Student: The target is the iron-sulfur cluster assembly protein CyaY from Pseudomonadota: MTDTEFQAVVDATLVQVEEYIESLVDTLDLDADSMRSGNVLTLDFEDKGKMILNSQVANHELWLAAKSGGFHYQYANGEWLETRSKTPFKTHFVELLRGQLGRDCPSF

The starting binder is an antibody Fv: VH: QVQLVQSGAEVKKPGSSVKVSCKASGYTFTDYSIHWVRQAPGQGLEWIGVIRPSRGKTAYNQKFKGRATITADKSTSTAYMELSSLRSEDTAVYYCARTNVILSDNRVEEGVWGQGTLVTVSS VL: QIQLTQSPSSLSASVGDRVTITCSASSSVKNLYWYQQKPGKAPKAWIYKASFLLSGVPSRFSGSGSGTDYTLTISSLQPEDFATYYCQQYYKGLWTFGGGTKVEIK

In silico complex, binder last:
Amino acid sequence: MTDTEFQAVVDATLVQVEEYIESLVDTLDLDADSMRSGNVLTLDFEDKGKMILNSQVANHELWLAAKSGGFHYQYANGEWLETRSKTPFKTHFVELLRGQLGRDCPSF
Amino acid sequence: QVQLVQSGAEVKKPGSSVKVSCKASGYTFTDYSIHWVRQAPGQGLEWIGVIRPSRGKTAYNQKFKGRATITADKSTSTAYMELSSLRSEDTAVYYCARTNVILSDNRVEEGVWGQGTLVTVSS
Amino acid sequence: QIQLTQSPSSLSASVGDRVTITCSASSSVKNLYWYQQKPGKAPKAWIYKASFLLSGVPSRFSGSGSGTDYTLTISSLQPEDFATYYCQQYYKGLWTFGGGTKVEIK
Repeated sequence: MTDTEFQAVVDATLVQVEEYIESLVDTLDLDADSMRSGNVLTLDFEDKGKMILNSQVANHELWLAAKSGGFHYQYANGEWLETRSKTPFKTHFVELLRGQLGRDCPSF
Repeated sequence: QVQLVQSGAEVKKPGSSVKVSCKASGYTFTDYSIHWVRQAPGQGLEWIGVIRPSRGKTAYNQKFKGRATITADKSTSTAYMELSSLRSEDTAVYYCARTNVILSDNRVEEGVWGQGTLVTVSS
Repeated sequence: QIQLTQSPSSLSASVGDRVTITCSASSSVKNLYWYQQKPGKAPKAWIYKASFLLSGVPSRFSGSGSGTDYTLTISSLQPEDFATYYCQQYYKGLWTFGGGTKVEIK
């Protein structure tokens, strides 16, 4: 995977996360602000804190900071996998979001 | 069980103000918005505004611009709607409500409405 | 702000009739609700996402539509269905109601 290919996959992933969060505003009554600057996506949940997605080109990793900790993902076979547990990103993101909000959320 | 319990009926004179309360129970008050809706006798539903209790963020129907004030007290899990400069056309039943939460096509957490508060504005 | 126009404003029908109510939006809507309200009671959510029935809503009720034009249909009207029906949009925390359609016994 080239650095250019990596950046394209990161960009597509951040768009998918933005679209998922936007859909929840109307279905969950979610109070969230989404702010993107380059490859950094910040999700601000007011009193529930923040979740921040970023990338590291040197290692070709997607990085997520959440209330419960920091996590890293590597892209393989069309999906991001968390580097330690091998949990798919979409599943893991929703689990972390549920913990962040303290309430249930639909699957990605 | 999720409940919204409103304060009792009020009779007010034109030009005065009214403040209706809405006490929430059975859920985490700061996780959901509280909406206010009114209904004049024989008329349709009219949205007044909303509050998100976590930070007290509000939005209002422009029709009520400058007259409606929605607040929340997190320590008592209670939302309030105050309507000032009352007129006879403000005579209505006032509701507070929590919206439905849709988790999937097969799964919804049903919203709740308060019982309503009749406000009568008369000389 | 989106405006929701319901038609008709009222109708009279007999038990067993097929009833259709329309809701027309001034611009595209995604999360259209229908509510049922009986006199002296708070409104009850009836249909969500245009076509999905809330729990306990009889199967004679159906909803359809997308974009700007939506319908609620009662396939065979029953005595307990005489009520006022409202369409509603929920968008970014803001609510908009249609004007209502009162369904009366003939």

How does it sit on the target?

Tutor: All structures and changes in binding here are predictions, not measurements. H: and L: mark the heavy and light chains, each numbered sequentially, and residues without a prefix belong to the target.

The Fv covers an acidic patch where a helix runs into a loop. Asp29 lies among H:Ser33, H:Arg52, H:Thr99 and L:Tyr90. In CDR-H2, H:Arg55 and H:Lys57 form salt bridges with Glu46 and Asp31, respectively. CDR-H3 lies along Thr27 and Leu28 and reaches Asp104, CDR-L3 meets Asp26, and CDR-H1 also touches Lys48 and Arg103.

Student: L:Tyr90 rests against Asp26 and Asp29 and hydrogen-bonds to Asp29. What does L:Tyr90His do?

Tutor: Predicted affinity rises, and this candidate becomes the template, the design on which further changes are made. Histidine stays against Asp26 but gives up Asp29, while L:Gly93 gains a backbone hydrogen bond to Asp26. The smaller ring may let CDR-L3 settle better against the helix.

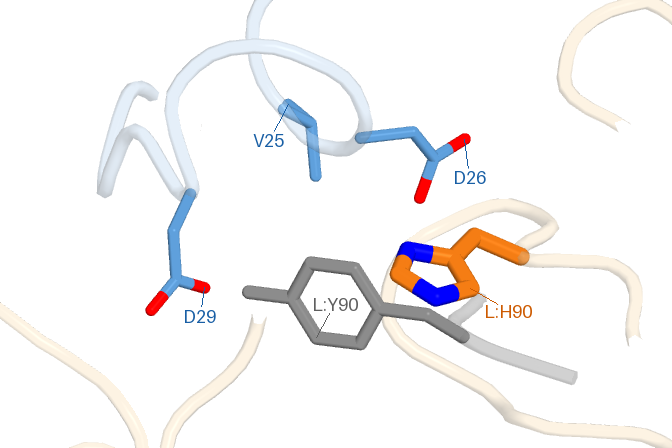
L:Tyr90His with Val25, Asp26 and Asp29, showing the old side chain in gray, the new one in orange and target residues in blue. Throughout, dashed lines are the polar contacts of just the one model drawn; a bond that most other predictions lack is treated as absent in the text.

Student: In CDR-H1, H:Ser33 hydrogen-bonds to Asp29 through both backbone and side chain. How does H:Ser33Gln fare?

Tutor: It ranks far lower than the template. No reliable pose emerges, so there are no new contacts to interpret. One possibility is that glutamine is too long for the space beside Asp29.

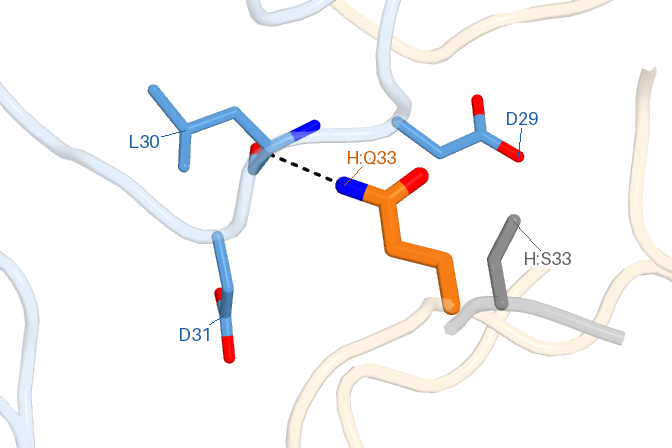
H:Ser33Gln with target residues Asp29, Leu30 and Asp31.

Student: H:Thr99 in CDR-H3 leans on the same aspartate. What about H:Thr99Ser?

Tutor: Predicted affinity is essentially unchanged, and the template keeps threonine. Serine, which lacks the methyl group, only grazes Asp29, suggesting that this bit of packing contributes little.

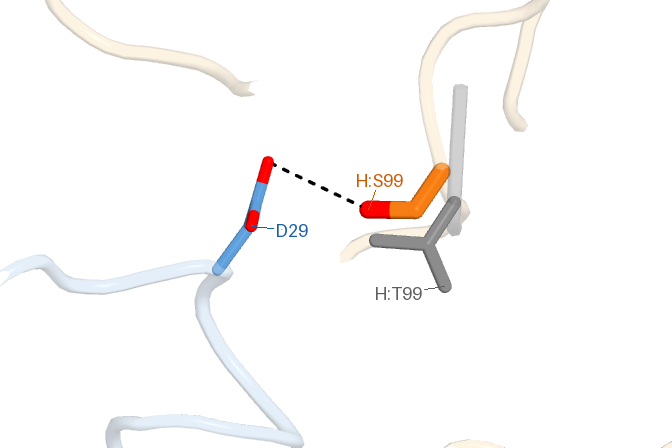
H:Thr99Ser beside target Asp29.

Student: In the template, L:Lys92 has a salt bridge to Glu22 and a backbone hydrogen bond to Asp26. What if it changes along with the serine that holds Asp29, in H:Ser33Gln/L:Lys92Arg?

Tutor: Predicted binding is much weaker, so the pair is dropped. L:Arg92 keeps the bond to Asp26 but lacks the bridge to Glu22. H:Gln33 presses against Asp29 and retains only the backbone hydrogen bond. H:Arg52 trades its bonds with Asp29 for a salt bridge to Asp31, and L:Gly93 loses its bond to Asp26. The glutamine is the likely cause, since it also does badly alone.

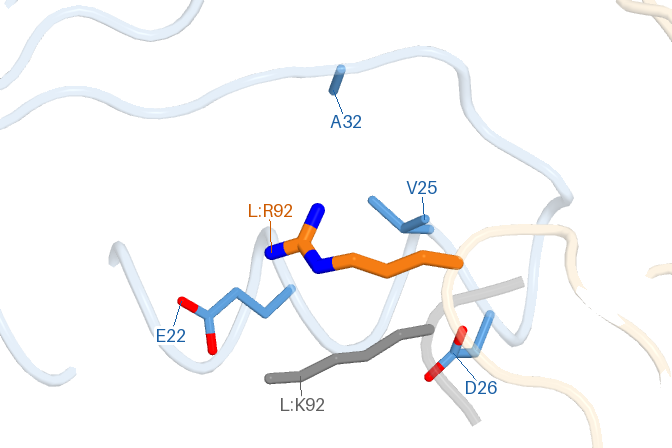
The L:Lys92Arg change with target residues Glu22, Val25, Asp26 and Ala32.

Student: H:Arg52 forms a salt bridge with Asp29, hydrogen-bonds to its backbone and lies against Asp31. What happens with H:Arg52Ile?

Tutor: Predicted affinity falls sharply, and the binder cannot be placed with confidence. Isoleucine has no charge and its side chain donates no hydrogen bonds, which probably makes it a poor partner for this acidic loop.

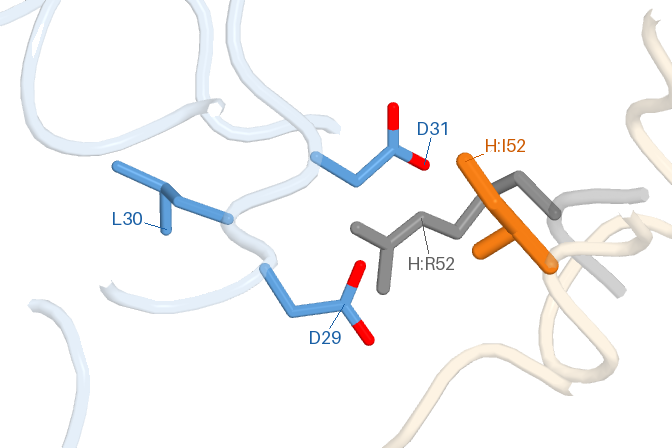
H:Arg52Ile with target residues Asp29, Leu30 and Asp31.

Student: L:Gly93 bonds to Asp26 through its backbone. What does adding a side chain do, in L:Gly93Gln?

Tutor: The candidate ranks about level with the template, so glycine stays. Glutamine preserves the backbone bond, touches Val25 and hydrogen-bonds to Asp29. The cost of ordering a flexible side chain and stripping away its water may cancel those gains.

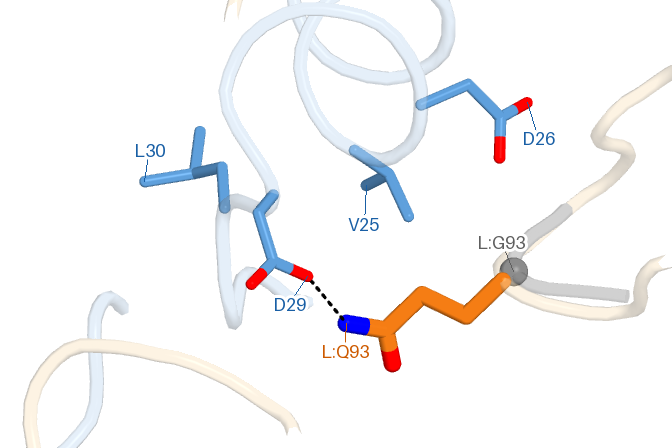
L:Gly93Gln with target residues Val25, Asp26, Asp29 and Leu30.

Student: H:Ser33Asn/H:Arg55Met replaces the serine at Asp29 and an arginine that, in the template, forms salt bridges with Asp44 and Glu46. How does it compare?

Tutor: Predicted affinity decreases, and neither change is kept. H:Asn33 hydrogen-bonds to the backbone and side chain of Asp29, and H:His35 also gains a bond to that residue. However, H:Arg52 again exchanges its bonds with Asp29 for a bridge to Asp31, and L:Gly93 loses its bond to Asp26. H:Met55 rests against Glu46 and Asp47 without salt bridges. The rearrangement around Asp29 may be responsible, but this candidate cannot separate the two changes.

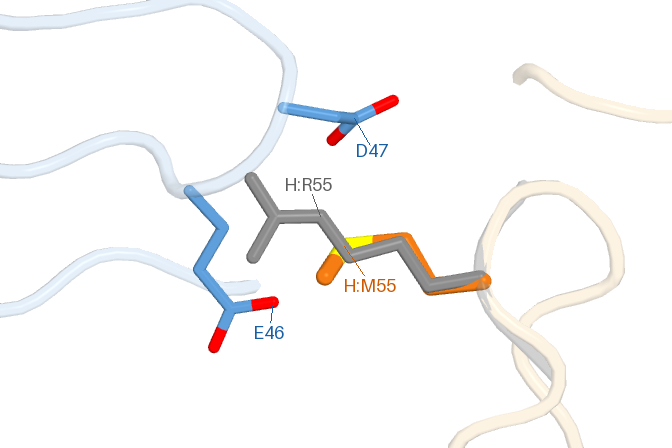
H:Arg55Met near target Glu46 and Asp47, with the old binder laid onto the new pose.

Student: And if only that arginine, with its bridges to Asp44 and Glu46, is replaced, as in H:Arg55Tyr?

Tutor: Predicted binding holds steady, and the template stays as it is. Tyrosine lies against Glu46 and Asp47, and the salt bridges are gone. Charge therefore seems dispensable here, which points toward the asparagine in the previous candidate, although tyrosine and methionine need not behave alike.

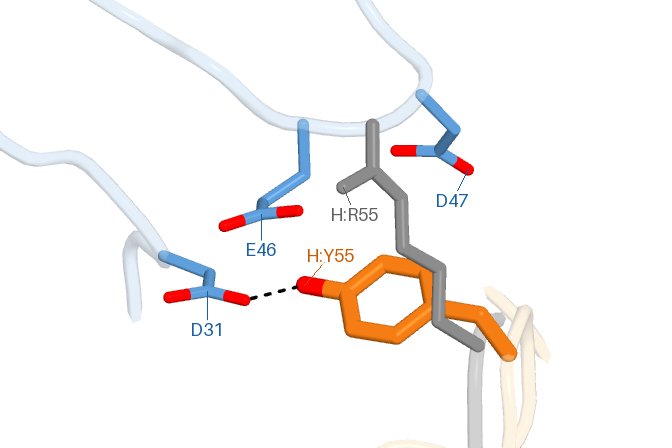
H:Arg55Tyr near target Glu46 and Asp47, with the old binder superimposed on the new pose.

Student: L:Tyr91 in CDR-L3 just brushes Asp26. What comes of L:Tyr91Phe?

Tutor: There is no appreciable shift in predicted affinity, and tyrosine remains. Phenylalanine makes the same glancing contact, so the hydroxyl appears to add little.

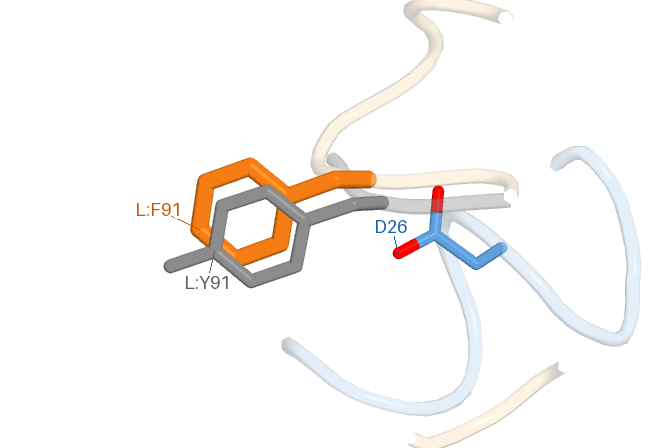
L:Tyr91Phe beside target Asp26.

Student: H:Ser33His/H:Leu103Val alters the serine bonded to Asp29 and a CDR-H3 leucine that rests on Asp104. Where does it rank?

Tutor: It ranks lower and is set aside. H:His33 still hydrogen-bonds to Asp29 through backbone and side chain, but H:Arg52 once more gives up its bonds there for a bridge to Asp31, and H:Lys57 loses its own bridge to Asp31. H:Val103 only skims Leu28, Asp104, Cys105 and Pro106. Either change could contribute, though the recurring shift of H:Arg52 suggests that larger replacements for H:Ser33 displace it.

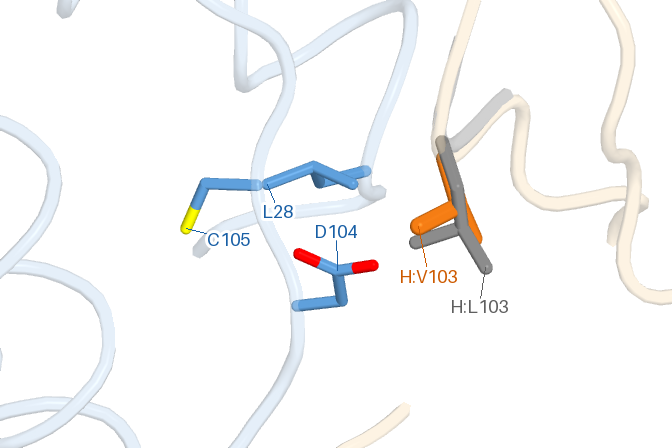
The H:Leu103Val change with target residues Leu28, Asp104 and Cys105.

Student: H:Arg52 grips both the carboxylate and the backbone of Asp29. What is the effect of H:Arg52Lys?

Tutor: Predicted binding is weaker, so arginine stays. Lysine keeps the salt bridge to Asp29 and the contact with Asp31, but hydrogen-bonds to the backbone of Leu30 instead of Asp29. The loss is smaller than with isoleucine. Charge probably supplies part of what is needed, with arginine's reach and broad, flat set of donors supplying more.

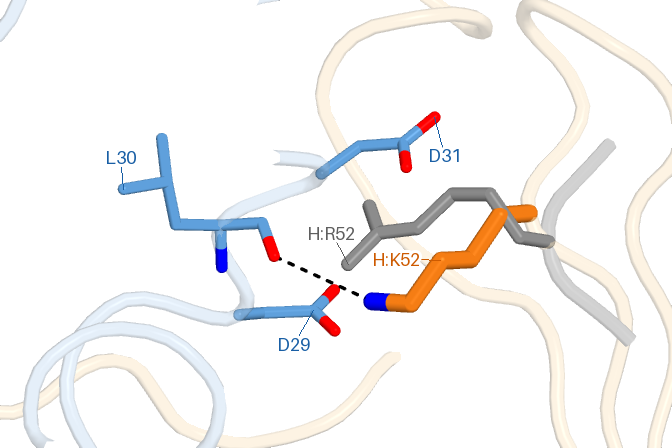
H:Arg52Lys with target residues Asp29, Leu30 and Asp31.

Student: H:Ser33Met puts a nonpolar side chain where serine hydrogen-bonds to Asp29. What follows?

Tutor: Predicted affinity decreases steeply, with no dependable pose to inspect. Glutamine, asparagine, histidine and methionine differ in chemistry, yet all are larger than serine and all appear in lower-ranking candidates. Limited room is the simplest inference.

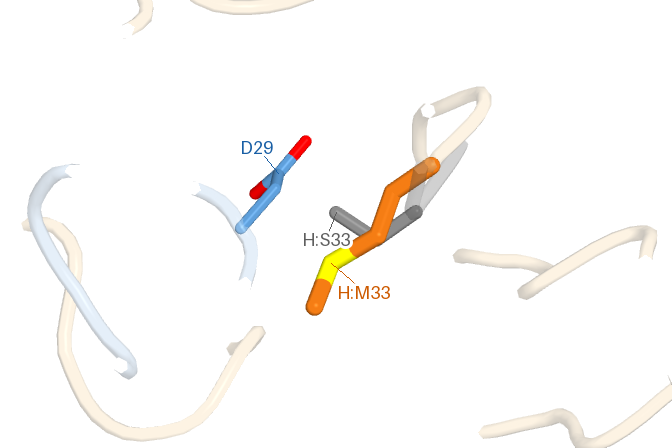
H:Ser33Met beside target Asp29.

Student: In CDR-L1, L:Asn31 has only faint contact with Asp26 and Thr27. How about L:Asn31Thr?

Tutor: It ranks about the same and is not carried forward. Threonine touches those residues just as lightly, so this position seems too peripheral for the swap to matter.

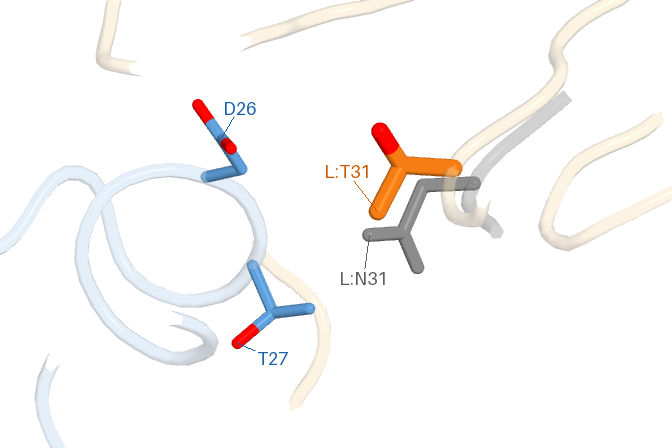
L:Asn31Thr with target residues Asp26 and Thr27.

Student: H:Ser104 in CDR-H3 has no lasting contact with the target, while L:Lys92 engages Glu22 and Asp26. What does H:Ser104Val/L:Lys92Arg do?

Tutor: Predicted binding is stronger, and both changes enter the template. H:Val104 nestles against the target's Asp104, Cys105 and Pro106. L:Arg92 keeps the salt bridge to Glu22 and the backbone bond to Asp26, and also lies along Glu22. The salt bridges from H:Asp31 to Lys48 and from H:Arg107 to Asp104 are lost. Valine's nonpolar branches suit cysteine and proline, and the added packing may outweigh those bridges, but neither change appears alone, so neither can take the credit.

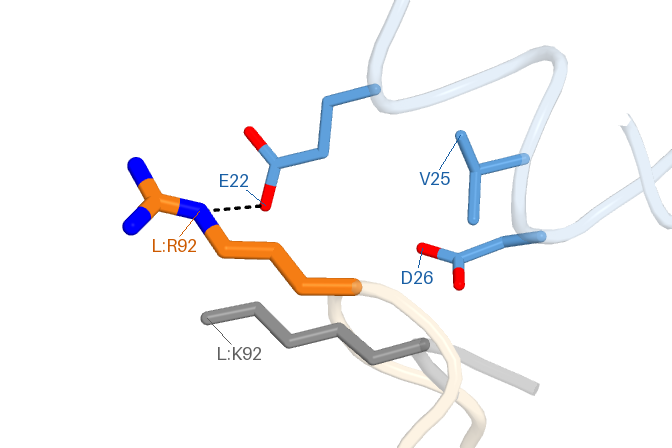
The L:Lys92Arg change with target residues Glu22, Val25 and Asp26.

Student: H:Tyr32 in CDR-H1 lies against Arg103 in the starting design, but in this template it merely grazes Asp29. What happens with H:Tyr32Lys?

Tutor: Predicted affinity increases, making this the new template. Lysine also hardly reaches Asp29, although H:Arg52 gains close contact with that residue. The contacts do not really explain the result. Added positive charge near an acidic surface may help from a distance.

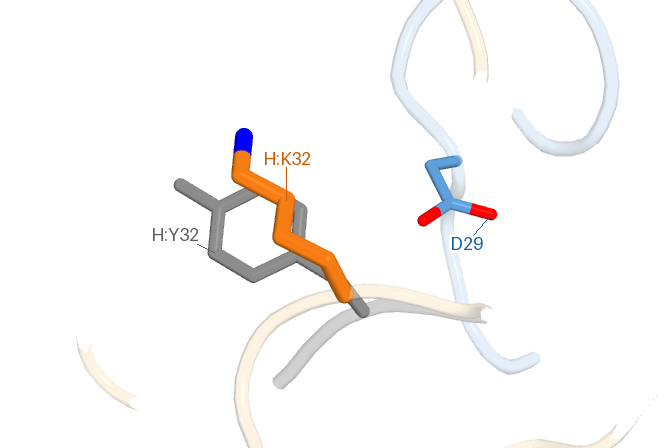
H:Tyr32Lys near target Asp29.

Student: Which design is best overall?

Tutor: The one carrying H:Tyr32Lys/H:Ser104Val/L:Tyr90His/L:Lys92Arg, which ranks far higher than the start and has a confidently predicted interface. Its sequence is: VH: QVQLVQSGAEVKKPGSSVKVSCKASGYTFTDKSIHWVRQAPGQGLEWIGVIRPSRGKTAYNQKFKGRATITADKSTSTAYMELSSLRSEDTAVYYCARTNVILVDNRVEEGVWGQGTLVTVSS VL: QIQLTQSPSSLSASVGDRVTITCSASSSVKNLYWYQQKPGKAPKAWIYKASFLLSGVPSRFSGSGSGTDYTLTISSLQPEDFATYYCQQHYRGLWTFGGGTKVEIK

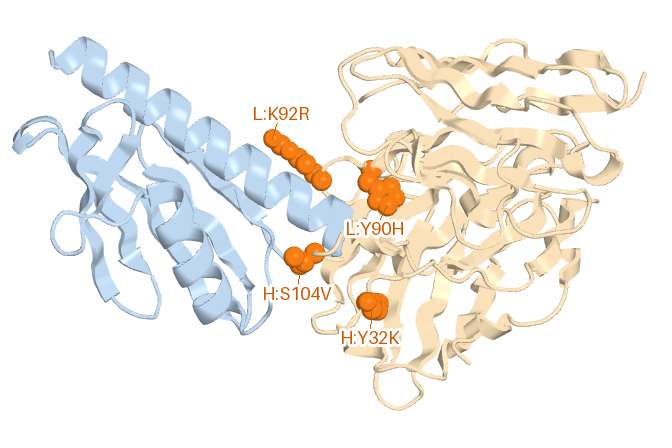
The final complex, with the target in pale blue, the binder in pale orange and the side chains that differ from the start as orange spheres.

Student: What does this target want from a binder?

Tutor: The predictions favor a close polar fit around Asp29, with a small serine at H:33 and an arginine at H:52 that binds both the loop's backbone and its carboxylates. H:Lys57 extends the charge pairing to Asp31, Asp33 and Glu46, and lysine is preferred to tyrosine at H:32.

Along the helix, they favor histidine over tyrosine at L:90, with the backbones of L:Arg92 and L:Gly93 bonding to Asp26 and the arginine's charge meeting Glu22. CDR-H3 supplies nonpolar contact: H:Val101 on Leu28, H:Ile102 on Thr27 with a hydrogen bond between backbones, and H:Val104 on the stretch from Asp104 to Pro106. H:Val104 and L:Arg92 are supported only as a pair, and the roles of H:57, H:101 and H:102 rest on modelled contacts alone.

The predictions argue against enlarging H:Ser33 or replacing H:Arg52, even with lysine. The single changes at H:55, H:99, L:31, L:91 and L:93 make little difference, even where they add a hydrogen bond or remove salt bridges. Preserving the arrangement around Asp29 appears to matter more than collecting extra contacts.